A binder at this site on the YgiT-type zinc finger domain-containing protein from Clostridia faced a mixed chemical problem. It had to meet a strand with exposed backbone groups, cover nonpolar side chains, and accommodate a helix bearing both positive and negative charges.

The target sequence was: MKNDQSICPVCGGTLEEKLIQLDFRYKGRLIVIEGVPAQVCKDCGEQLISARTSKDIDVLLDSDIKPIKQINVPVLPFRHIAQA

The starting binder was a nanobody of 126 residues: QVQLVESGGGLVQAGGSLRLSCAASGRTFSIVSMGWFRQAPGKEREIVGAINLGNGVKYYADSVRGRVTISRDYAQNTVYLQMNSLKPEDTAVYYCAAQVDPSRNMFTDASGVDYWGQGTQVTVSS

Backbone model:
């Protein structure tokens, strides 16, 4: 049981192979990488990646590859919110 | 500029459990990922697992997968290693590790580590 890679190490649930989206803060910018291979627990949502996938992300973050798209991200100023 | 202090090591019987803690201080907002390594006598330091503190993604080494869990508290200054079903081969000094280099997602070996803790001994008796 402990060696079955389909079993979530956090909750004991079922891990599914999925392509996920991860965001990174890189050199003062927000970078989003889509299509990252991961195991995701269907029960608790835990996300695990392999060492190879993590190293591939590092290479991608350091590359000159042109982004496939741009997204708009709202930037909000901090302020206290009055309550009724 | 980051200090890491491990605690929670000790002697435990095979099949038992132990929870290690790593408290970070100093410039903690600069930490990108944290994790755990271990070193048995006469062996090289090896990764146990890591977590990216920004996006929450985790990695576990195959040798411990299914037996360990990395977690953090809400303050994000403390990271835990929960170890279950311990075996005598898990006997080692366990080190907390931190990465502050923002050009990497998360370390998966020692080359990505910027700061090390002092280590805490875990001894698993048969």
């Amino acid at each position: 049981m402990k060696n079955d890679q389909s079993i979530c190490p956090v909750c004991g649930g079922t891990l599914e192979e999925k392509l996920i989206q991860l965001d990174f803060r890189y050199k003062g910018r927000l970078i989003v990488i889509e299509g990252v291979p991961a195991q995701v627990c269907k029960d608790c949502g835990e996300q695990l990646i392999s060492a190879r996938t993590s190293k591939d992300i590092d290479v991608l973050l350091d590359s000159d590859i042109k982004p496939i798209k741009q997204i708009n991200v709202p930037v909000l100023p901090f302020r206290h919110i009055a309550q009724a | 500029q980051v200090q890491l202090v491990e605690s929670g090591g000790g002697l435990v019987q095979a099949g038992g459990s132990l929870r290690l803690s790593c408290a970070a201080s100093g410039r903690t907002f600069s930490i990108v990922s944290m994790g755990w390594f271990r070193q048995a006598p006469g062996k090289e330091r090896e990764i146990v697992g890591a977590i990216n503190l920004g996006n929450g993604v985790k990695y576990y080494a195959d040798s411990v997968r299914g037996r360990v869990t990395i977690s953090r508290d809400y303050a994000q200054n403390t990271v835990y290693l929960q170890m279950n079903s311990l075996k005598p081969e898990d006997t080692a000094v366990y080190y907390c590790a931190a990465q502050v280099d923002p050009s990497r997602n998360m370390f998966t070996d020692a080359s990505g580590v910027d700061y090390w803790g002092q280590g805490t001994q875990v001894t698993v008796s048969s």

All structures and binding effects described here were computed, not measured. Residues are numbered sequentially along each chain, not by an antibody scheme.

The nanobody's CDR2 ran alongside the target strand from E46 to I49, while CDR3 lay against the helix from A51 to D58 and reached F24 and Y26. Framework residues Y60, R65 and T69 met the target around Q5, P9 and V10.

The first variant carried V57->I in CDR2, where the valine had rested against the target's L22, Q47 and I49. Predicted affinity was essentially unchanged, and the swap was not kept. Isoleucine held those contacts and also reached target L48, while binder N55 lost touch with L22. The site apparently had room for an extra carbon but little use for it.

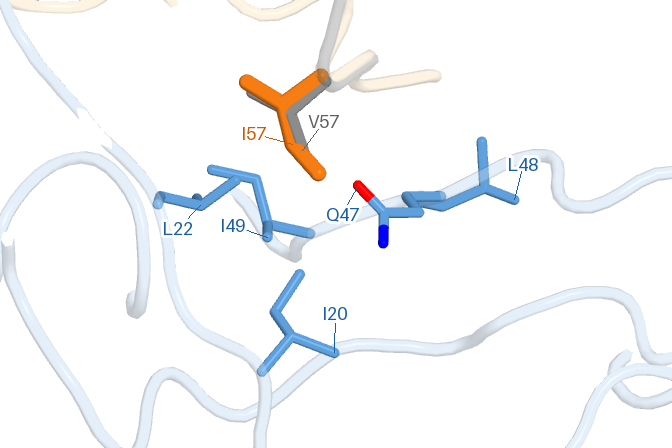
V57->I is shown with target L22, Q47, L48 and I49, with the old side chain in gray, the new one in orange and target residues in blue. The close-ups each come from a single predicted structure, whose polar contacts are dashed; only those that persist from model to model count as bonds in the text.

Two CDR3 swaps came together, M106->L and T108->V. The methionine had touched target I49 and made a backbone hydrogen bond to S54, and the threonine had sat against A51. Predicted affinity rose, making this the best design so far. Leucine preserved the methionine's contacts, and valine touched K55 as well as A51. Trading a hydroxyl for a methyl may have suited the hydrocarbon stem of that lysine, although either swap could have supplied the gain.

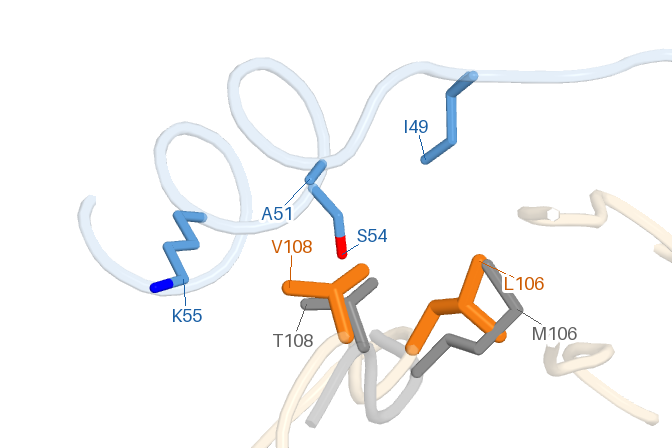
M106->L and T108->V are shown with target I49, A51, S54 and K55.

Next came D109->T, at a CDR3 aspartate that had formed a salt bridge with target K55. This lowered predicted affinity, so the aspartate stayed. Threonine found no lasting partner, and a new backbone hydrogen bond between binder D62 and target N3 did not compensate. The charge pair was probably valuable.

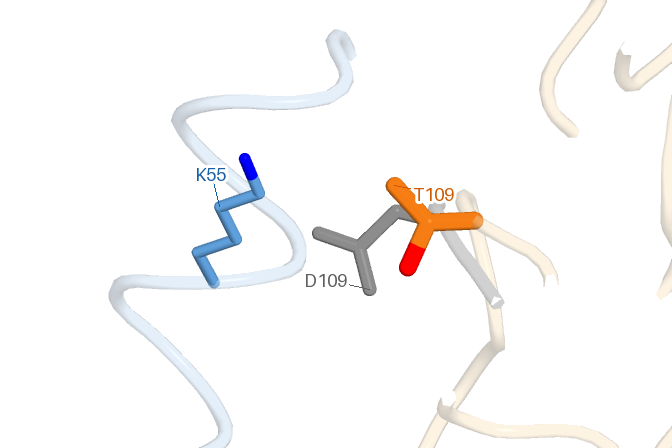
D109->T is shown with target K55.

V57->D was combined with R104->Y. In the best design so far, the valine touched target L22, Q47, L48 and I49, and the CDR3 arginine formed a salt bridge with D58. Predicted affinity fell sharply, and the pair was rejected. No reliable binding arrangement emerged. A carboxylate among nonpolar groups and the removal of a charge pair were both plausible causes.

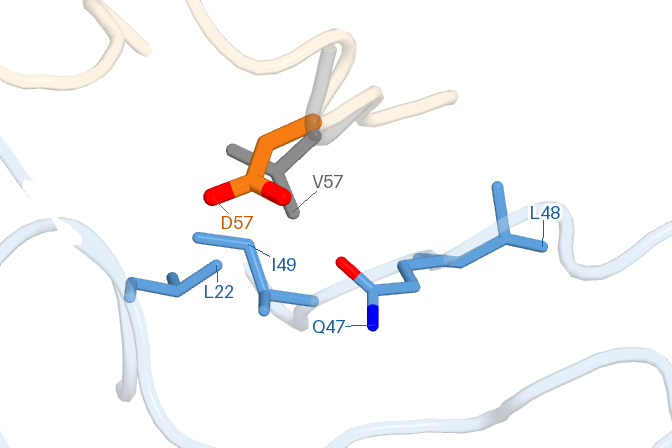
V57->D is shown with target L22, Q47, L48 and I49, with the variant laid onto the earlier design's pose.

Another variant joined G56->V and V57->W in CDR2. The glycine had only grazed target Q47, beside the valine's patch around L22 and I49. A steep fall in predicted affinity ruled the pair out. The binder could not be placed with confidence, so the cause was uncertain. Tryptophan may have been too bulky, or the loop may have needed the backbone freedom of glycine.

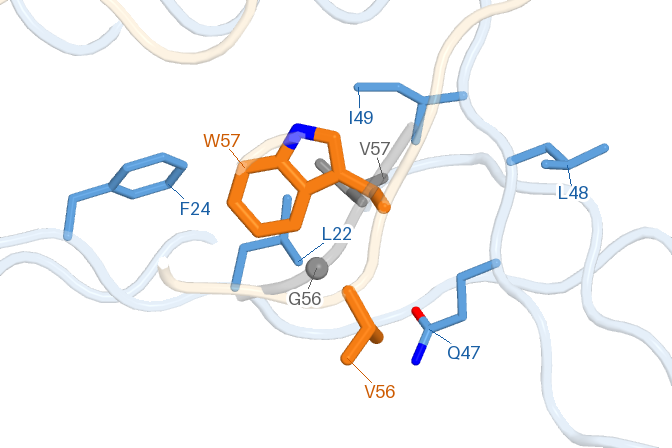
G56->V and V57->W are shown with target L22, F24, Q47, L48 and I49.

V57->L, at the same patch, was paired with N105->L in CDR3. The asparagine had touched the target's F24 and I57 while hydrogen bonding to S54 and D58. Predicted affinity fell, and neither swap was kept. Binder L105 retained the nonpolar contacts but none of the hydrogen bonds. Binder L57 missed target L48, and binder N55 lost its bond to the D23 backbone. The lost polar contacts could explain the fall, but the swaps were not tested separately.

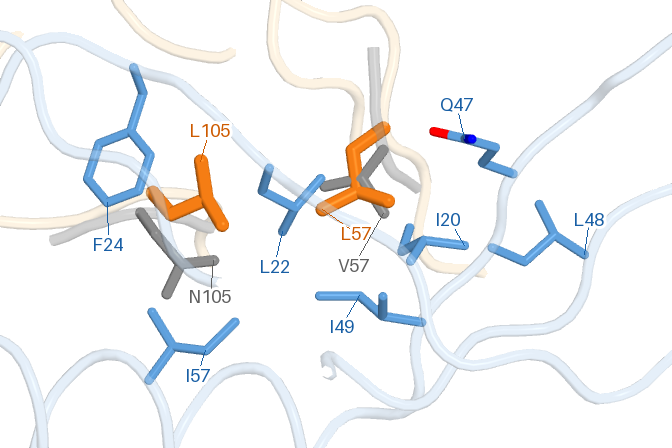
V57->L and N105->L are shown with target L22, F24, I49 and I57.

K58->E reversed a charge in CDR2. The lysine had formed a salt bridge with target E46, while its backbone hydrogen bonded to that of Q47 and I49. The variant was discarded after a large fall in predicted affinity. It had no well-defined position on the target, plausibly because two carboxylates would have repelled each other right beside the paired strands.

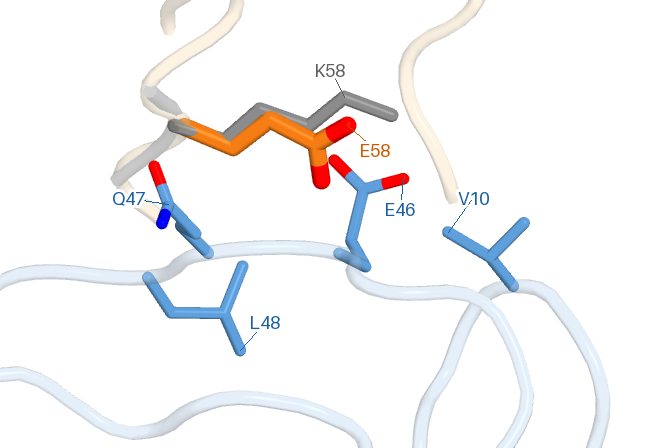
K58->E is shown with target V10, E46, Q47 and L48, with the variant laid onto the earlier design's pose.

K58->F put an uncharged ring in place of the same partner of target E46. Predicted affinity fell, though less steeply, and lysine remained. Phenylalanine kept the backbone pairing and touched target V10 and E46, but the salt bridge was gone, as was the bond from binder N55 to target D23. Together, the swaps here suggested that a positive side chain served best, a neutral one less well and a negative one worst.

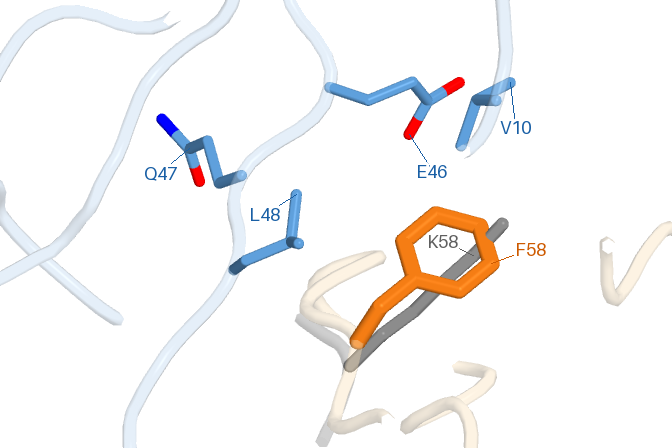
K58->F is shown with target V10, E46, Q47 and L48.

N105->Y and L106->F brought two rings into CDR3. The asparagine had bonded to target S54 and D58 beside F24, and the leucine had touched I49 and bonded to S54 through its backbone. Predicted affinity fell a long way, and both were dropped. Tyrosine spread across target L22, F24, I49 and I57, and phenylalanine still met I49. However, both bonds to S54 and the side-chain bond to D58 vanished, and binder V57 lost L22 and L48. The added bulk may have disturbed the fit of both loops.

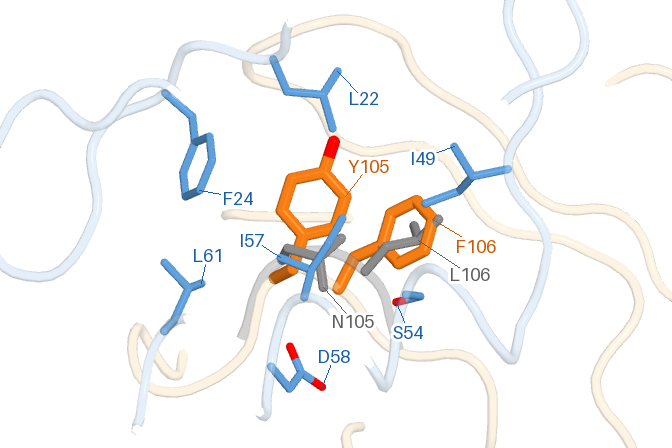
N105->Y and L106->F are shown with target L22, F24, I49, S54, I57 and D58.

F29->S in CDR1 accompanied N105->S. The phenylalanine had made no persistent target contact, unlike the asparagine with its bonds to S54 and D58. With this pair, predicted affinity rose, and it became the best design so far. Binder S29 also stayed clear of the target. S105 still touched F24 and bonded to D58 through both backbone and side chain, although its contacts with S54 and I57 were not retained in this model. A small hydroxyl side chain may have fitted more easily against the helix, but an indirect contribution from S29 could not be excluded.

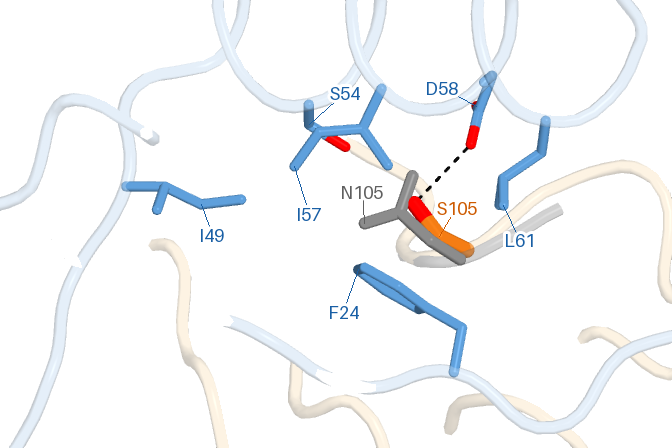
N105->S is shown with target F24, S54, I57 and D58.

Q99->V changed a CDR3 residue that had no regular contact with the target. Predicted affinity fell, so glutamine was retained. Valine made no contact either. Binder S103 gained a contact with target Y26, and binder L106 lost its backbone bond to S54. These shifts did not clearly explain the result, which may have reflected a change in loop shape.

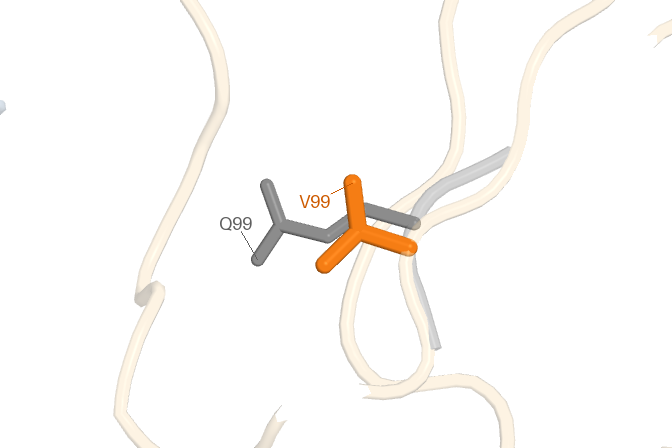
Q99->V is shown, with no target residue close enough to be drawn.

Y59->F removed the hydroxyl from a CDR2 ring that had lain against target S50 and A51. Predicted affinity held steady, and the design kept its tyrosine. Phenylalanine made the same contacts, suggesting that the hydroxyl contributed little.

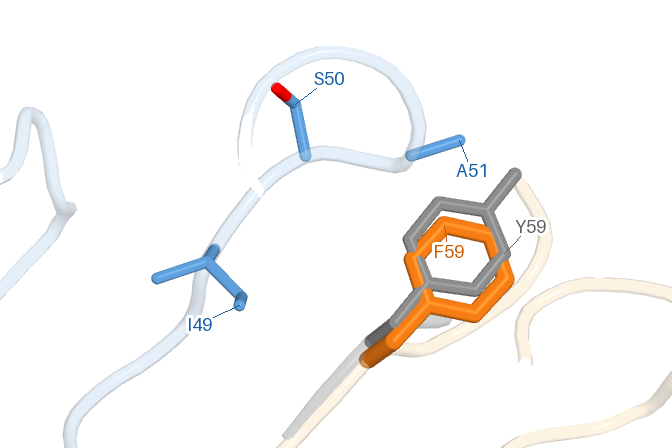
Y59->F is shown with target I49, S50 and A51.

V108->A shortened the CDR3 side chain that had touched target A51 and K55. The fall in predicted affinity was large, and valine stayed. Alanine maintained neither contact, and a contact gained between binder S105 and target I57 did not make up for it. The two missing methyl groups had probably covered an important patch of the helix.

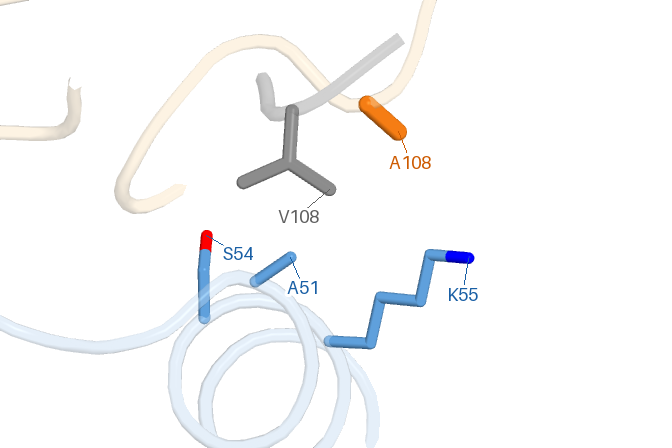
V108->A is shown with target A51, S54 and K55.

V108->L instead lengthened that side chain over target A51 and K55. Predicted affinity fell, less than with alanine, and the swap was set aside. Leucine touched both residues and S54 too, but binder D109 lost its salt bridge with K55 and binder L106 its backbone bond to S54. Valine seemed large enough to reach the helix yet small enough to leave the neighboring charge pair intact.

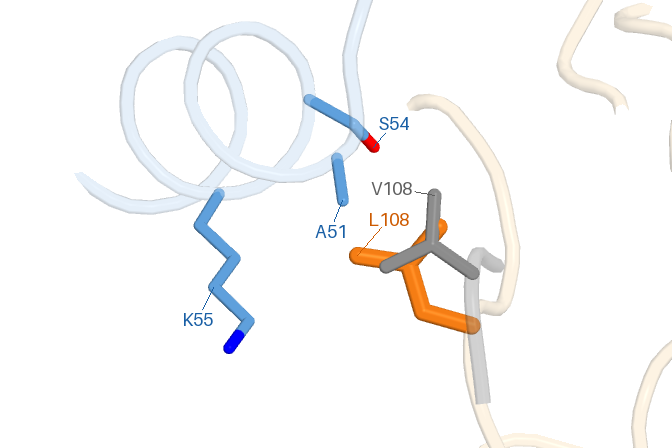
V108->L is shown with target A51, S54 and K55.

V57->R came with R104->L. The valine had touched target L22, Q47 and I49, and the arginine had lain against D58. Predicted affinity fell heavily, and the pair was abandoned. No dependable model of the complex resulted. As in the variant with aspartate and tyrosine at these positions, a charge had entered a largely nonpolar patch while another was removed beside D58, and either could have been responsible.

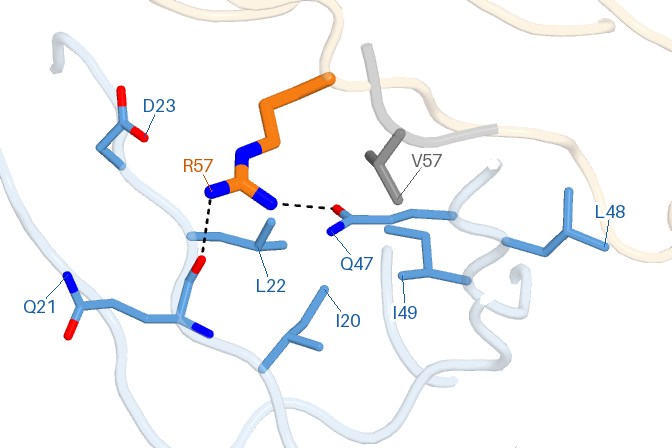
V57->R is shown with target L22, Q47, L48 and I49, with the variant laid onto the earlier design's pose.

F107->P altered a CDR3 residue that had made no sustained target contact. Predicted affinity rose, and this variant became the best design so far. Proline did not engage the target either, but binder S105 gained hydrogen bonds to the backbone and side chain of target S54, and binder S103 met Y26. Binder L106 gave up its own bond to S54. Because proline restricts the backbone, it may have held the loop in a shape that suited the helix.

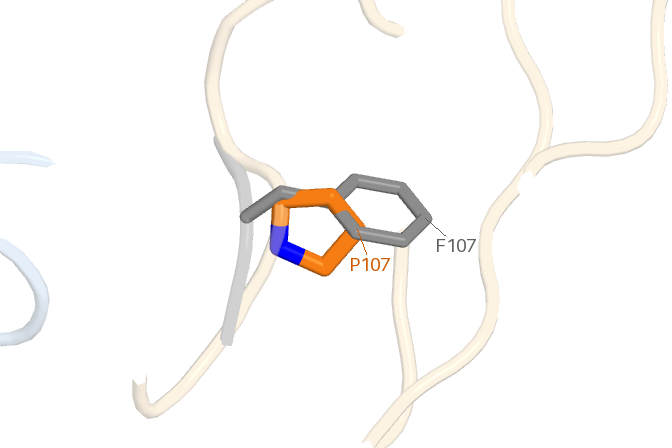
F107->P is shown, with no target residue close enough to be drawn.

S105->F replaced the serine that now touched the target's F24 and I57 and bonded to S54 and D58. Predicted affinity fell, leaving serine in place. The ring met target L22, I49 and I57 but lost F24, and only the backbone bond to D58 survived. Binder N55 also lost its contact with L22. This single swap supported what the leucine and tyrosine variants had suggested: extra nonpolar surface here did not repay the lost hydrogen bonds.

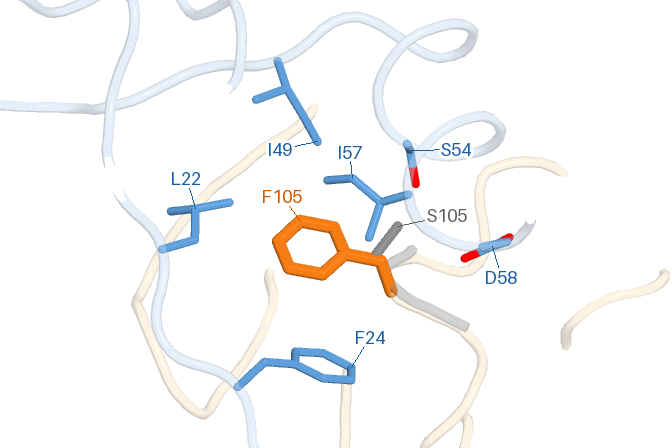
S105->F is shown with target L22, F24, I49, S54, I57 and D58.

The best design overall carried F29->S, N105->S, M106->L, F107->P and T108->V. Its predicted affinity was far above that of the starting nanobody, and its interface was modelled with moderate confidence.

Its sequence was: QVQLVESGGGLVQAGGSLRLSCAASGRTSSIVSMGWFRQAPGKEREIVGAINLGNGVKYYADSVRGRVTISRDYAQNTVYLQMNSLKPEDTAVYYCAAQVDPSRSLPVDASGVDYWGQGTQVTVSS

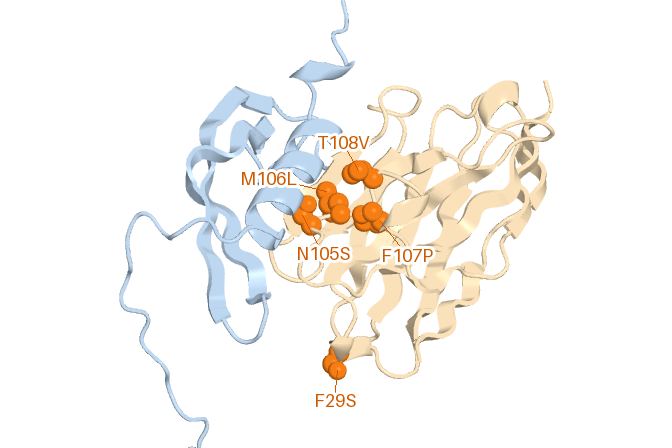
The final complex is shown with the target in pale blue, the binder in pale orange and the side chains that differ from the start as orange spheres.

Along the target's strand, the predictions favored backbone pairing with Q47 and I49 and a positive side chain at binder position 58, facing E46. Valine or isoleucine suited binder position 57, beside target L22 and I49, and either tyrosine or phenylalanine served at 59. Along the helix, they favored a small hydrogen-bonding residue at binder position 105 for target S54 and D58, leucine at 106 against I49, valine at 108 over A51 and K55, and aspartate at 109 to pair with K55. Behind these contacts, proline at 107 and glutamine at 99 were preferred.

The predictions disfavored an acid facing target E46, bulky side chains at binder position 105, and either shrinking or enlarging the valine at 108. On the weaker evidence of paired swaps, they also argued against charge or great bulk at binder position 57 and against replacing G56 or R104. Above all, they favored nonpolar side chains just large enough to fit while leaving the neighboring hydrogen bonds and salt bridges in place.